A binder for this site on elongation factor P from Cytophagales has to cover exposed aromatic and aliphatic side chains on a set of β-strands while accommodating the glutamates and other polar groups around them. The starting design is a helical minibinder of 63 residues. All structures here, and all verdicts on whether binding rises, falls or holds, are computed rather than measured.

Target sequence: MATTADLSRGAFLRIEGELGQVLDWEHVTPNKTGALYHVKLRNVRTGKLMQMRFRSGESIDLERVELKDMQFIYKEGNALACMDAETFEQIFIDEKLIGDPIRFLKEGMIIEISFDSNDTAIFAEIPNFVELLITYTEPGIKGDTATNSMKAATLETGAEVRVPLFVENDQKIRVDTRDGSYIERVK

Starting binder: QSEAARAFEELLREAGGDEKLRRFALAFMELQLEKLESGEISPEEFERMIRKFAEVFRRRLRQ

The predicted pose of the binder on its target:
């Protein structure tokens, strides 16, 4: 039985059927009421922030989460076909588990999938940095207007990003999938 | 031309009209071919991966 002593950042709590990831917590000792834990959580399903209070020593429902790296093989509709490279176990996950970064997902990339204690996929992440081919960008434009040194580029996945003016079609670039920013050209 | 290629062809034959398995298998093969052509994997790694994939899925089909 887990208690507040078992709290850690990044752990998962089950609260009335919902799963929340612990972002932070604070142990406070008010005057006579005893020690409390103020826990900040992010709801896994909705992404919304919430706060909970627990008495020190109170039972909490820690969810055991298993992480697996799986290879993305193909997409059909909103389902992603993934496979464990060692066991060849295959699963299909909903693209919503990845969210906006999915626009940078390419076949063959490794996805880190989080599974709850019922072996249900609850969260998935693509790599923070990926290397993708530019399929279209405007030819090199003189870049020195006072306000703009970047131009739009379309990646092989269909995503649009901003790149420096020296970047050309058919070049591969490294992109930060968390915010879509250009990092560097790849040789 | 190899044992891996033969095993993969046998998998597709045994899968028959199972379109999901066939699509999965063909997509997997295309991905491995791209890795081989780019040099990301060696011919030995390619052969091993294809053979293992085919053997695992053929075994599951027999269940």
């Amino acid at each position: 039985m887990a208690t507040t002593a078992d709290l850690s950042r990044g752990a998962f709590l089950r609260i009335e059927g919902e799963l929340g990831q612990v972002l932070d917590w604070e142990h406070v000792t008010p005057n006579k009421t005893g020690a409390l834990y103020h826990v900040k959580l992010r709801n896994v399903r909705t992404g919304k922030l919430m706060q909970m209070r627990f008495r020190s020593g109170e039972s909490i429902d820690l969810e055991r989460v298993e992480l697996k790296d799986m290879q993305f093989i193909y997409k059909e509709g909103n389902a992603l076909a993934c496979m464990d490279a060692e066991t060849f176990e295959q699963i299909f996950i909903d693209e919503k588990l990845i969210g906006d970064p999915i626009r940078f997902l390419k076949e063959g990339m490794i996805i880190e999938i989080s599974f709850d204690s019922n072996d249900t996929a609850i969260f998935a992440e693509i790599p923070n940095f990926v290397e993708l081919l530019i399929t279209y960008t405007e030819p090199g434009i003189k870049g020195d207007t006072a306000t703009n040194s970047m131009k739009a580029a379309t990646l092989e996945t269909g995503a649009e990003v901003r790149v420096p003016l020296f970047v050309e079609n058919d070049q591969k670039i490294r992109v930060d999938t968390r915010d879509g920013s250009y990092i560097e050209r790849v040789k | 031309q190899s044992e891996a290629a033969r095993a993969f062809e046998e998998l597709l034959r045994e899968a028959g009209g199972d379109e999901k398995l066939r699509r999965f298998a063909l997509a997997f093969m295309e991905l491995q071919l791209e890795k081989l052509e780019s040099g990301e994997i060696s011919p030995e790694e390619f052969e091993r991966m294809i053979r293992k994939f085919a053997e695992v899925f053929r075994r599951r089909l027999r269940q």

The binder engages through its second and third helices. On helix 2, F24, F28 and L31 cover a target surface that includes I73, Y74 and M83, while R23 pairs with the target's E76. On helix 3, M49, K52, F53 and V56 gather around the target's F88, R60 hydrogen-bonds to that residue's backbone, and F57 lies against the target's Q90. Each variant is made from the best design so far, the incumbent, and compared with it. Substitutions are always in the binder, and residues numbered above 63 are always the target's.

Where E34→R is made on helix 2, the binder's predicted affinity climbs. The glutamate has no lasting contact with the target, and the arginine only grazes E107. Elsewhere, the binder's F28 loses contact with F88. So light a touch suggests an electrostatic gain, with a positive charge replacing a negative one near a target carboxylate. R34 is carried forward.

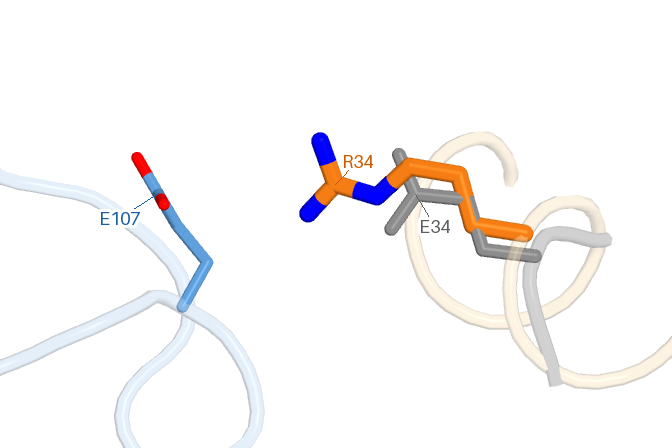
E34→R and the target's E107, with the old side chain in gray, the new one in orange and the target residue in blue. Throughout, dashed lines are the polar contacts of just the one model drawn; only those that persist from model to model count as bonds in the text.

The F24→S variant is predicted to bind less tightly than the incumbent. From helix 2, the phenylalanine spans the target's I73, Y74, A81, M83 and Q90, whereas serine offers only a hydrogen bond to Q90. The binder's F28 regains F88, but R23 stops packing against E76. A small polar group apparently cannot replace that much nonpolar coverage, and F24 stays.

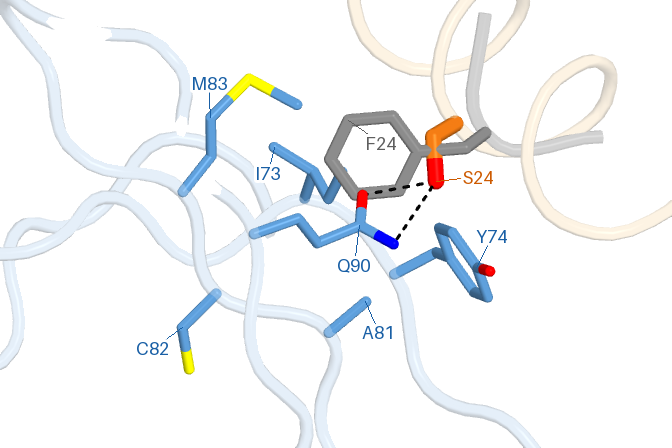
F24→S among the target's I73, Y74, A81, C82, M83 and Q90.

Following F28→Y, also on helix 2, the binder is expected to hold the target more tightly. Both rings rest against the target's I73 and M83, so the contacts do not explain the gain. Tyrosine keeps the aromatic face and adds a hydroxyl, which may suit a partly exposed position. Y28 joins R34 in the incumbent.

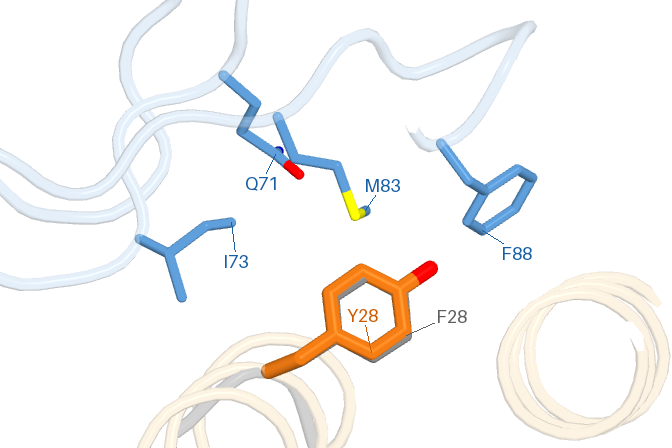
F28→Y with the target's Q71, I73, M83 and F88.

With R34→E, which restores the starting residue, the modelled association deteriorates sharply. The glancing contact with the target's E107 disappears, and the glutamate finds no stable partner. This agrees with the earlier comparison at this position and supports the inference that charge matters here even with little direct contact. R34 is retained.

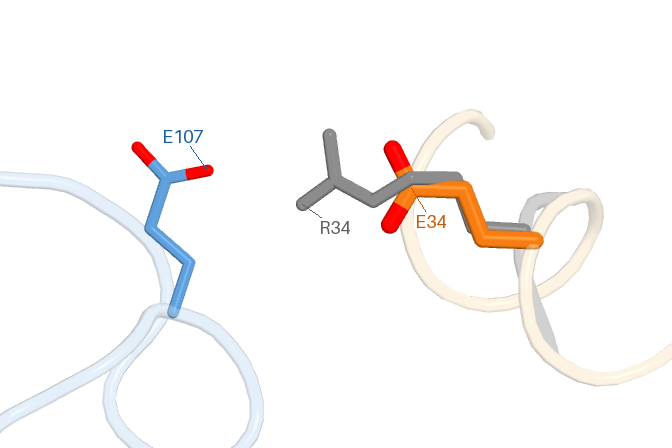
R34→E shown with the target's E107.

For R60→M on helix 3, the predicted interface is likely far worse than the incumbent's. The arginine hydrogen-bonds to the target backbone at T87 and F88, and a methionine side chain has no equivalent donor. That loss is a plausible cause, but the variant cannot be placed reliably on the target, so its contacts are unknown. R60 stays.

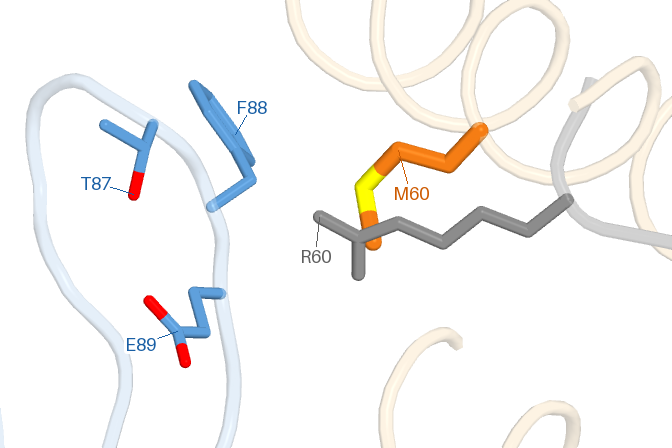
R60→M with the target's T87, F88 and E89.

Where F24→Y is made, computed affinity falls steeply. No dependable bound arrangement emerges to compare with the phenylalanine's broad contact around the target's I73, A81 and M83. One possibility is that this spot has neither room nor a polar partner for the added hydroxyl. The same chemical change that helps at binder position 28 is rejected at 24.

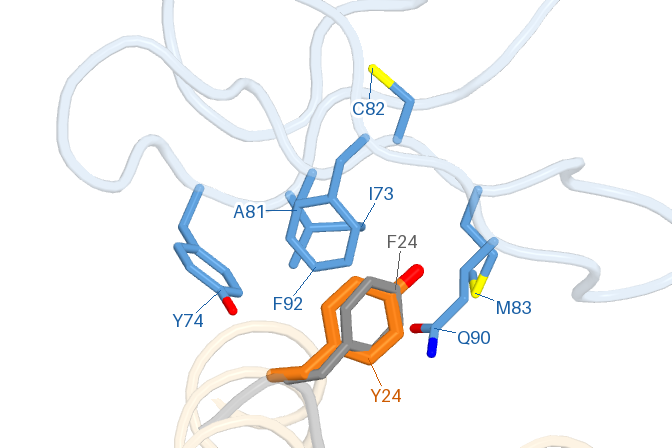
F24→Y with the target's I73, Y74, A81, C82, M83, Q90 and F92.

The variant combining F24→L on helix 2 and F57→R on helix 3 is predicted to bind more tightly than the incumbent. Leucine keeps the target's I73, M83 and Q90 but gives up Y74 and A81. At binder position 57, a ring lying against M83, F88 and Q90 becomes an arginine that both leans on F88 and hydrogen-bonds to its backbone.

The neighbours adjust too: the binder's R60 trades its backbone bonds to T87 and F88 for packing and a salt bridge with E89, and V56 reaches T87. This new polar network may account for the gain, although neither substitution is tested alone. Both are carried forward.

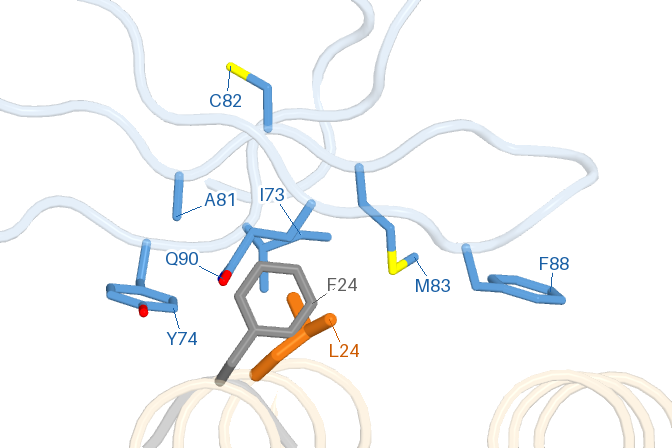
F24→L among the target's I73, Y74, A81, C82, M83, F88 and Q90.

Following R23→L on helix 2, the binder is expected to bind less tightly. Leucine lies against the target's Y74 as arginine does, but it cannot form the salt bridge with E76. Since the packing survives, the missing charge pair is the likely cost. The incumbent keeps R23.

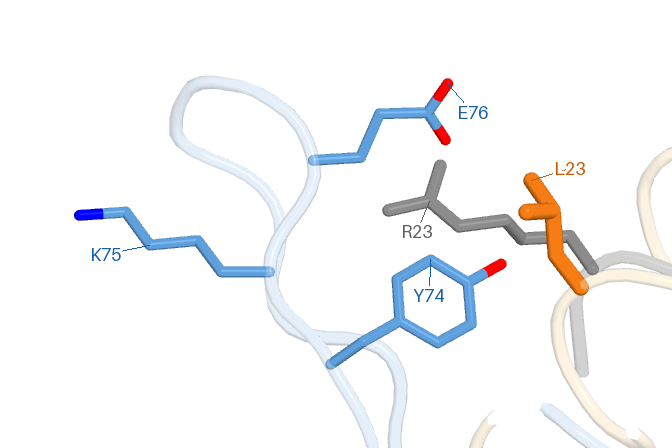
R23→L beside the target's Y74, K75 and E76.

With R57→L and R60→Y together, the modelled association becomes much weaker. L57 only brushes the target's F88 and Q90 and lacks the backbone hydrogen bond. Y60 bonds to the backbone of T87, but the salt bridge with E89 is gone. Elsewhere, the binder's L24 gains Y74 and L31 gains I73, while K20 loses F92 and V56 loses T87. Removing two positive charges beside an acidic surface probably hurts, though their shares cannot be separated. Neither substitution is kept.

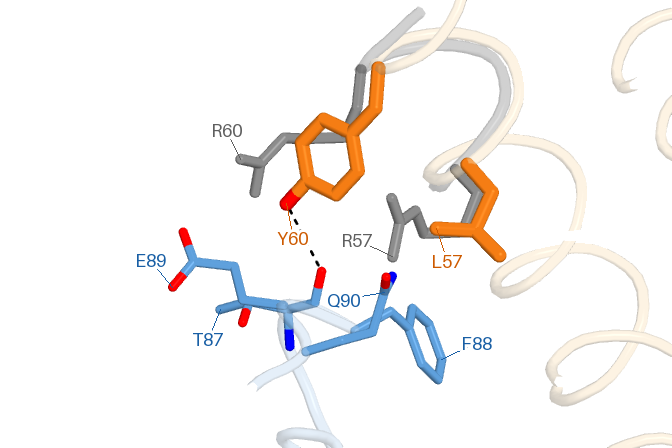
R57→L and R60→Y with the target's T87, F88, E89 and Q90.

The computed interface for F53→G is likely much poorer than the incumbent's. This helix 3 phenylalanine sits against the target's M83 and F88, and without it the binder's placement is uncertain. Glycine removes the whole side chain and also tends to destabilize helices, so either lost packing or a loosened fold could be responsible. F53 remains.

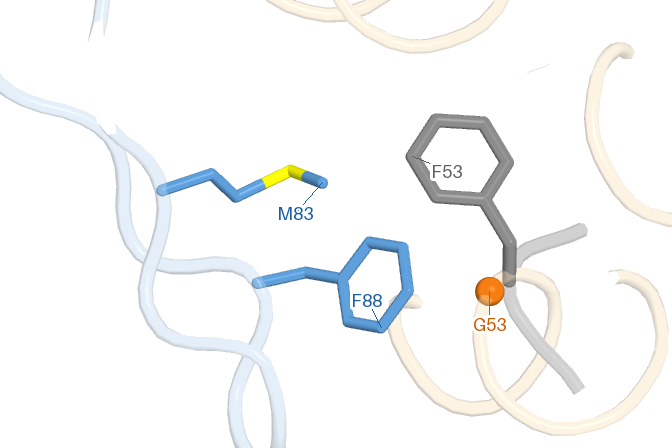
F53→G with the target's M83 and F88.

Where R57→G is made alone, predicted affinity drops a long way. Both the packing against the target's F88 and the hydrogen bond to its backbone vanish, and glycine makes no persistent contact in their place. This points to a substantial role for the side chain at 57, with the caveat that glycine may also weaken helix 3. R57 is retained.

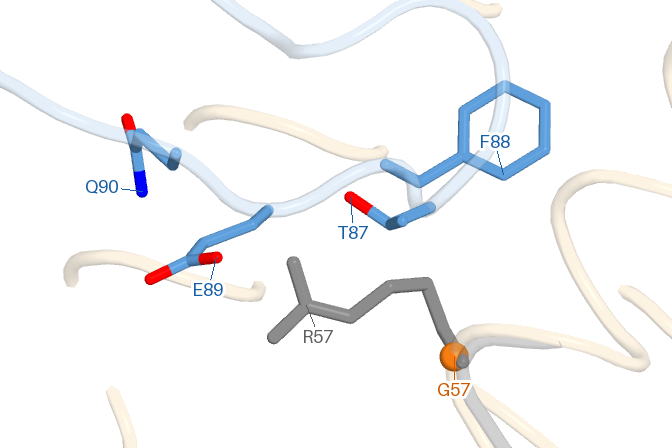
R57→G with the target's T87, F88, E89 and Q90.

The R23→K variant is predicted to bind about as tightly as the incumbent. Lysine reproduces both the contact with the target's Y74 and the salt bridge with E76. Read alongside the leucine result, this suggests that the position needs a long, positively charged side chain, and that either kind serves. With nothing gained, R23 stays.

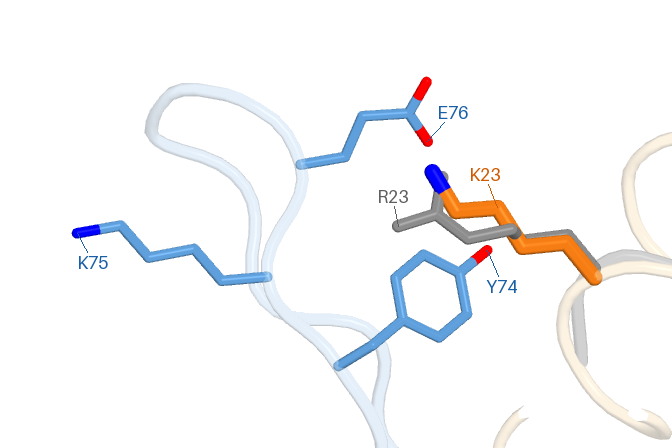
R23→K beside the target's Y74, K75 and E76.

Following R57→K, the binder is expected to hold the target about as well as before. Lysine also lies along the target's F88 and donates a hydrogen bond to its backbone. The binder's L24 picks up Y74, while V56 lets go of T87. A flexible chain ending in a cationic donor appears sufficient here, and the incumbent is unchanged.

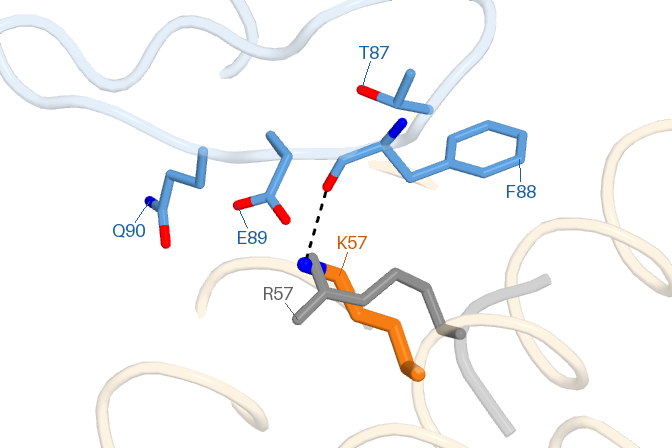
R57→K with the target's T87, F88, E89 and Q90.

With K20→H on helix 2, the modelled association seems to hold. Lysine touches the target's Q90 and F92, and histidine keeps only F92. Neither the Q90 contact nor a full positive charge seems essential at this position, where the lysine has no salt bridge to lose. The incumbent keeps K20.

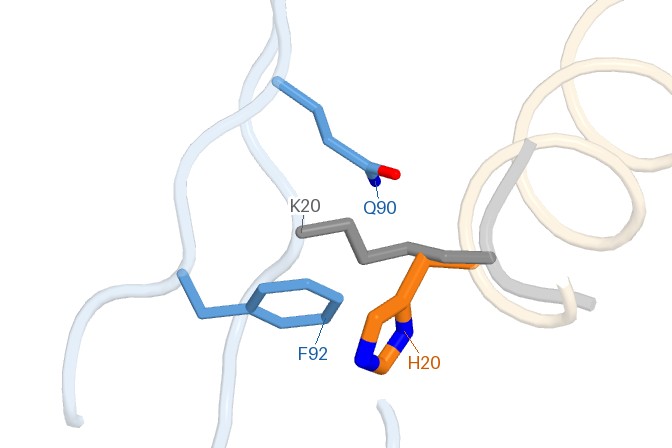
K20→H with the target's Q90 and F92.

For L24→M paired with R57→I, the predicted interface is likely far worse than the incumbent's. Methionine meets the same target residues as leucine: I73, M83 and Q90. Isoleucine, however, scarcely reaches F88, and its side chain cannot bond to the backbone. The binder's R60 also exchanges its E89 salt bridge for a backbone bond to T87, and V56 loses T87. The contacts implicate position 57, although a cost from methionine cannot be excluded. Both substitutions are dropped.

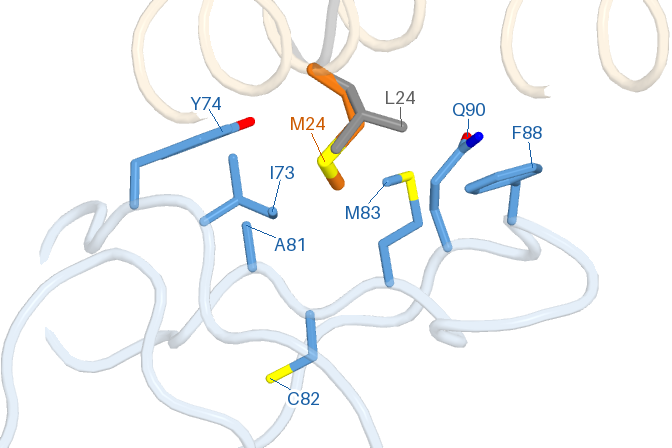
L24→M among the target's I73, Y74, A81, C82, M83, F88 and Q90.

Where A27→Y on helix 2 is combined with R57→E, computed affinity falls far below the incumbent's. Tyrosine extends alanine's contact with the target's Y74 to I73 and E107. Glutamate hydrogen-bonds to Q90 but abandons F88. Around them, the binder's L31 gains I73 and R60 bonds to the F88 backbone, while K20 loses F92, L24 loses M83 and V56 loses T87. A negative charge near the target's E89 may be repelled, and the bulky ring may shift helix 2, but the pairing leaves the cause open. Neither is adopted.

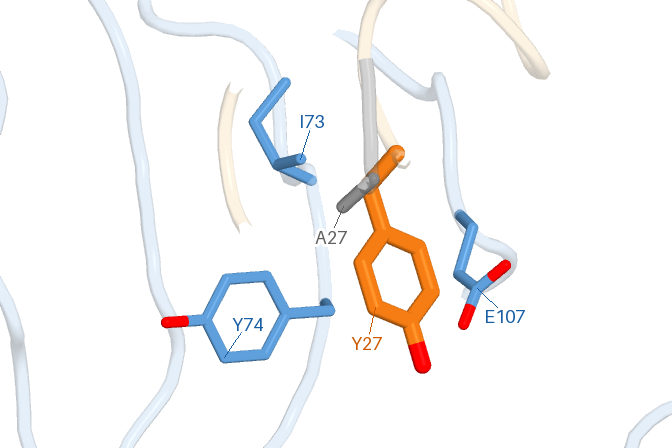
A27→Y with the target's I73, Y74 and E107.

The best design overall carries F24→L, F28→Y, E34→R and F57→R. It is predicted to bind far better than the starting design, and its interface is modelled with confidence.

Final binder: QSEAARAFEELLREAGGDEKLRRLALAYMELQLRKLESGEISPEEFERMIRKFAEVRRRRLRQ

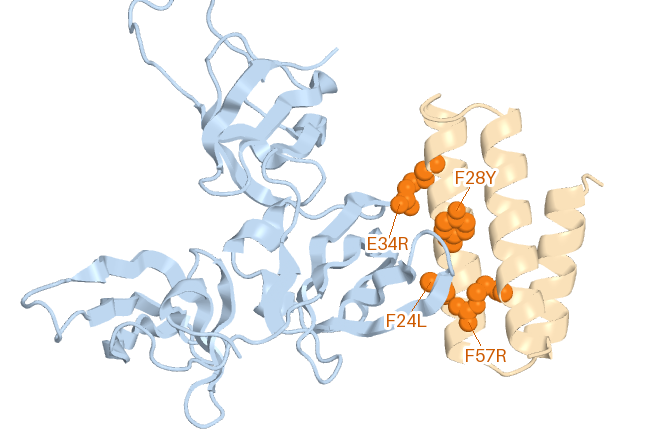
The whole final complex, with the target in pale blue, the binder in pale orange and the side chains that differ from the start as orange spheres.

The predictions favor a binder with a nonpolar centre over the target's I73, M83 and F88. Binder position 24 suits a hydrophobic residue, phenylalanine or, alongside R57, leucine. Position 28 does better with tyrosine than with phenylalanine, and F53 supplies a ring against both M83 and F88. The binder's A27, L31 and V56 extend the packing and K52 pairs with the target's E86, though none of these is varied alone.

Around that centre, the predictions favor long, positively charged side chains. Arginine or lysine serves at binder position 23, facing the target's E76, and at 57, where it packs against F88 and bonds to its backbone. Arginine is the preferred residue among those tried at 60, facing E89, and at 34, near E107, while position 20 accepts lysine or histidine. The changes to avoid are serine or tyrosine at 24, glycine at 53 or 57, glutamate at 34, and loss of the positive charge at 23 or 60. Aliphatic or acidic residues at 57 also look unfavorable, although that evidence comes only from paired substitutions.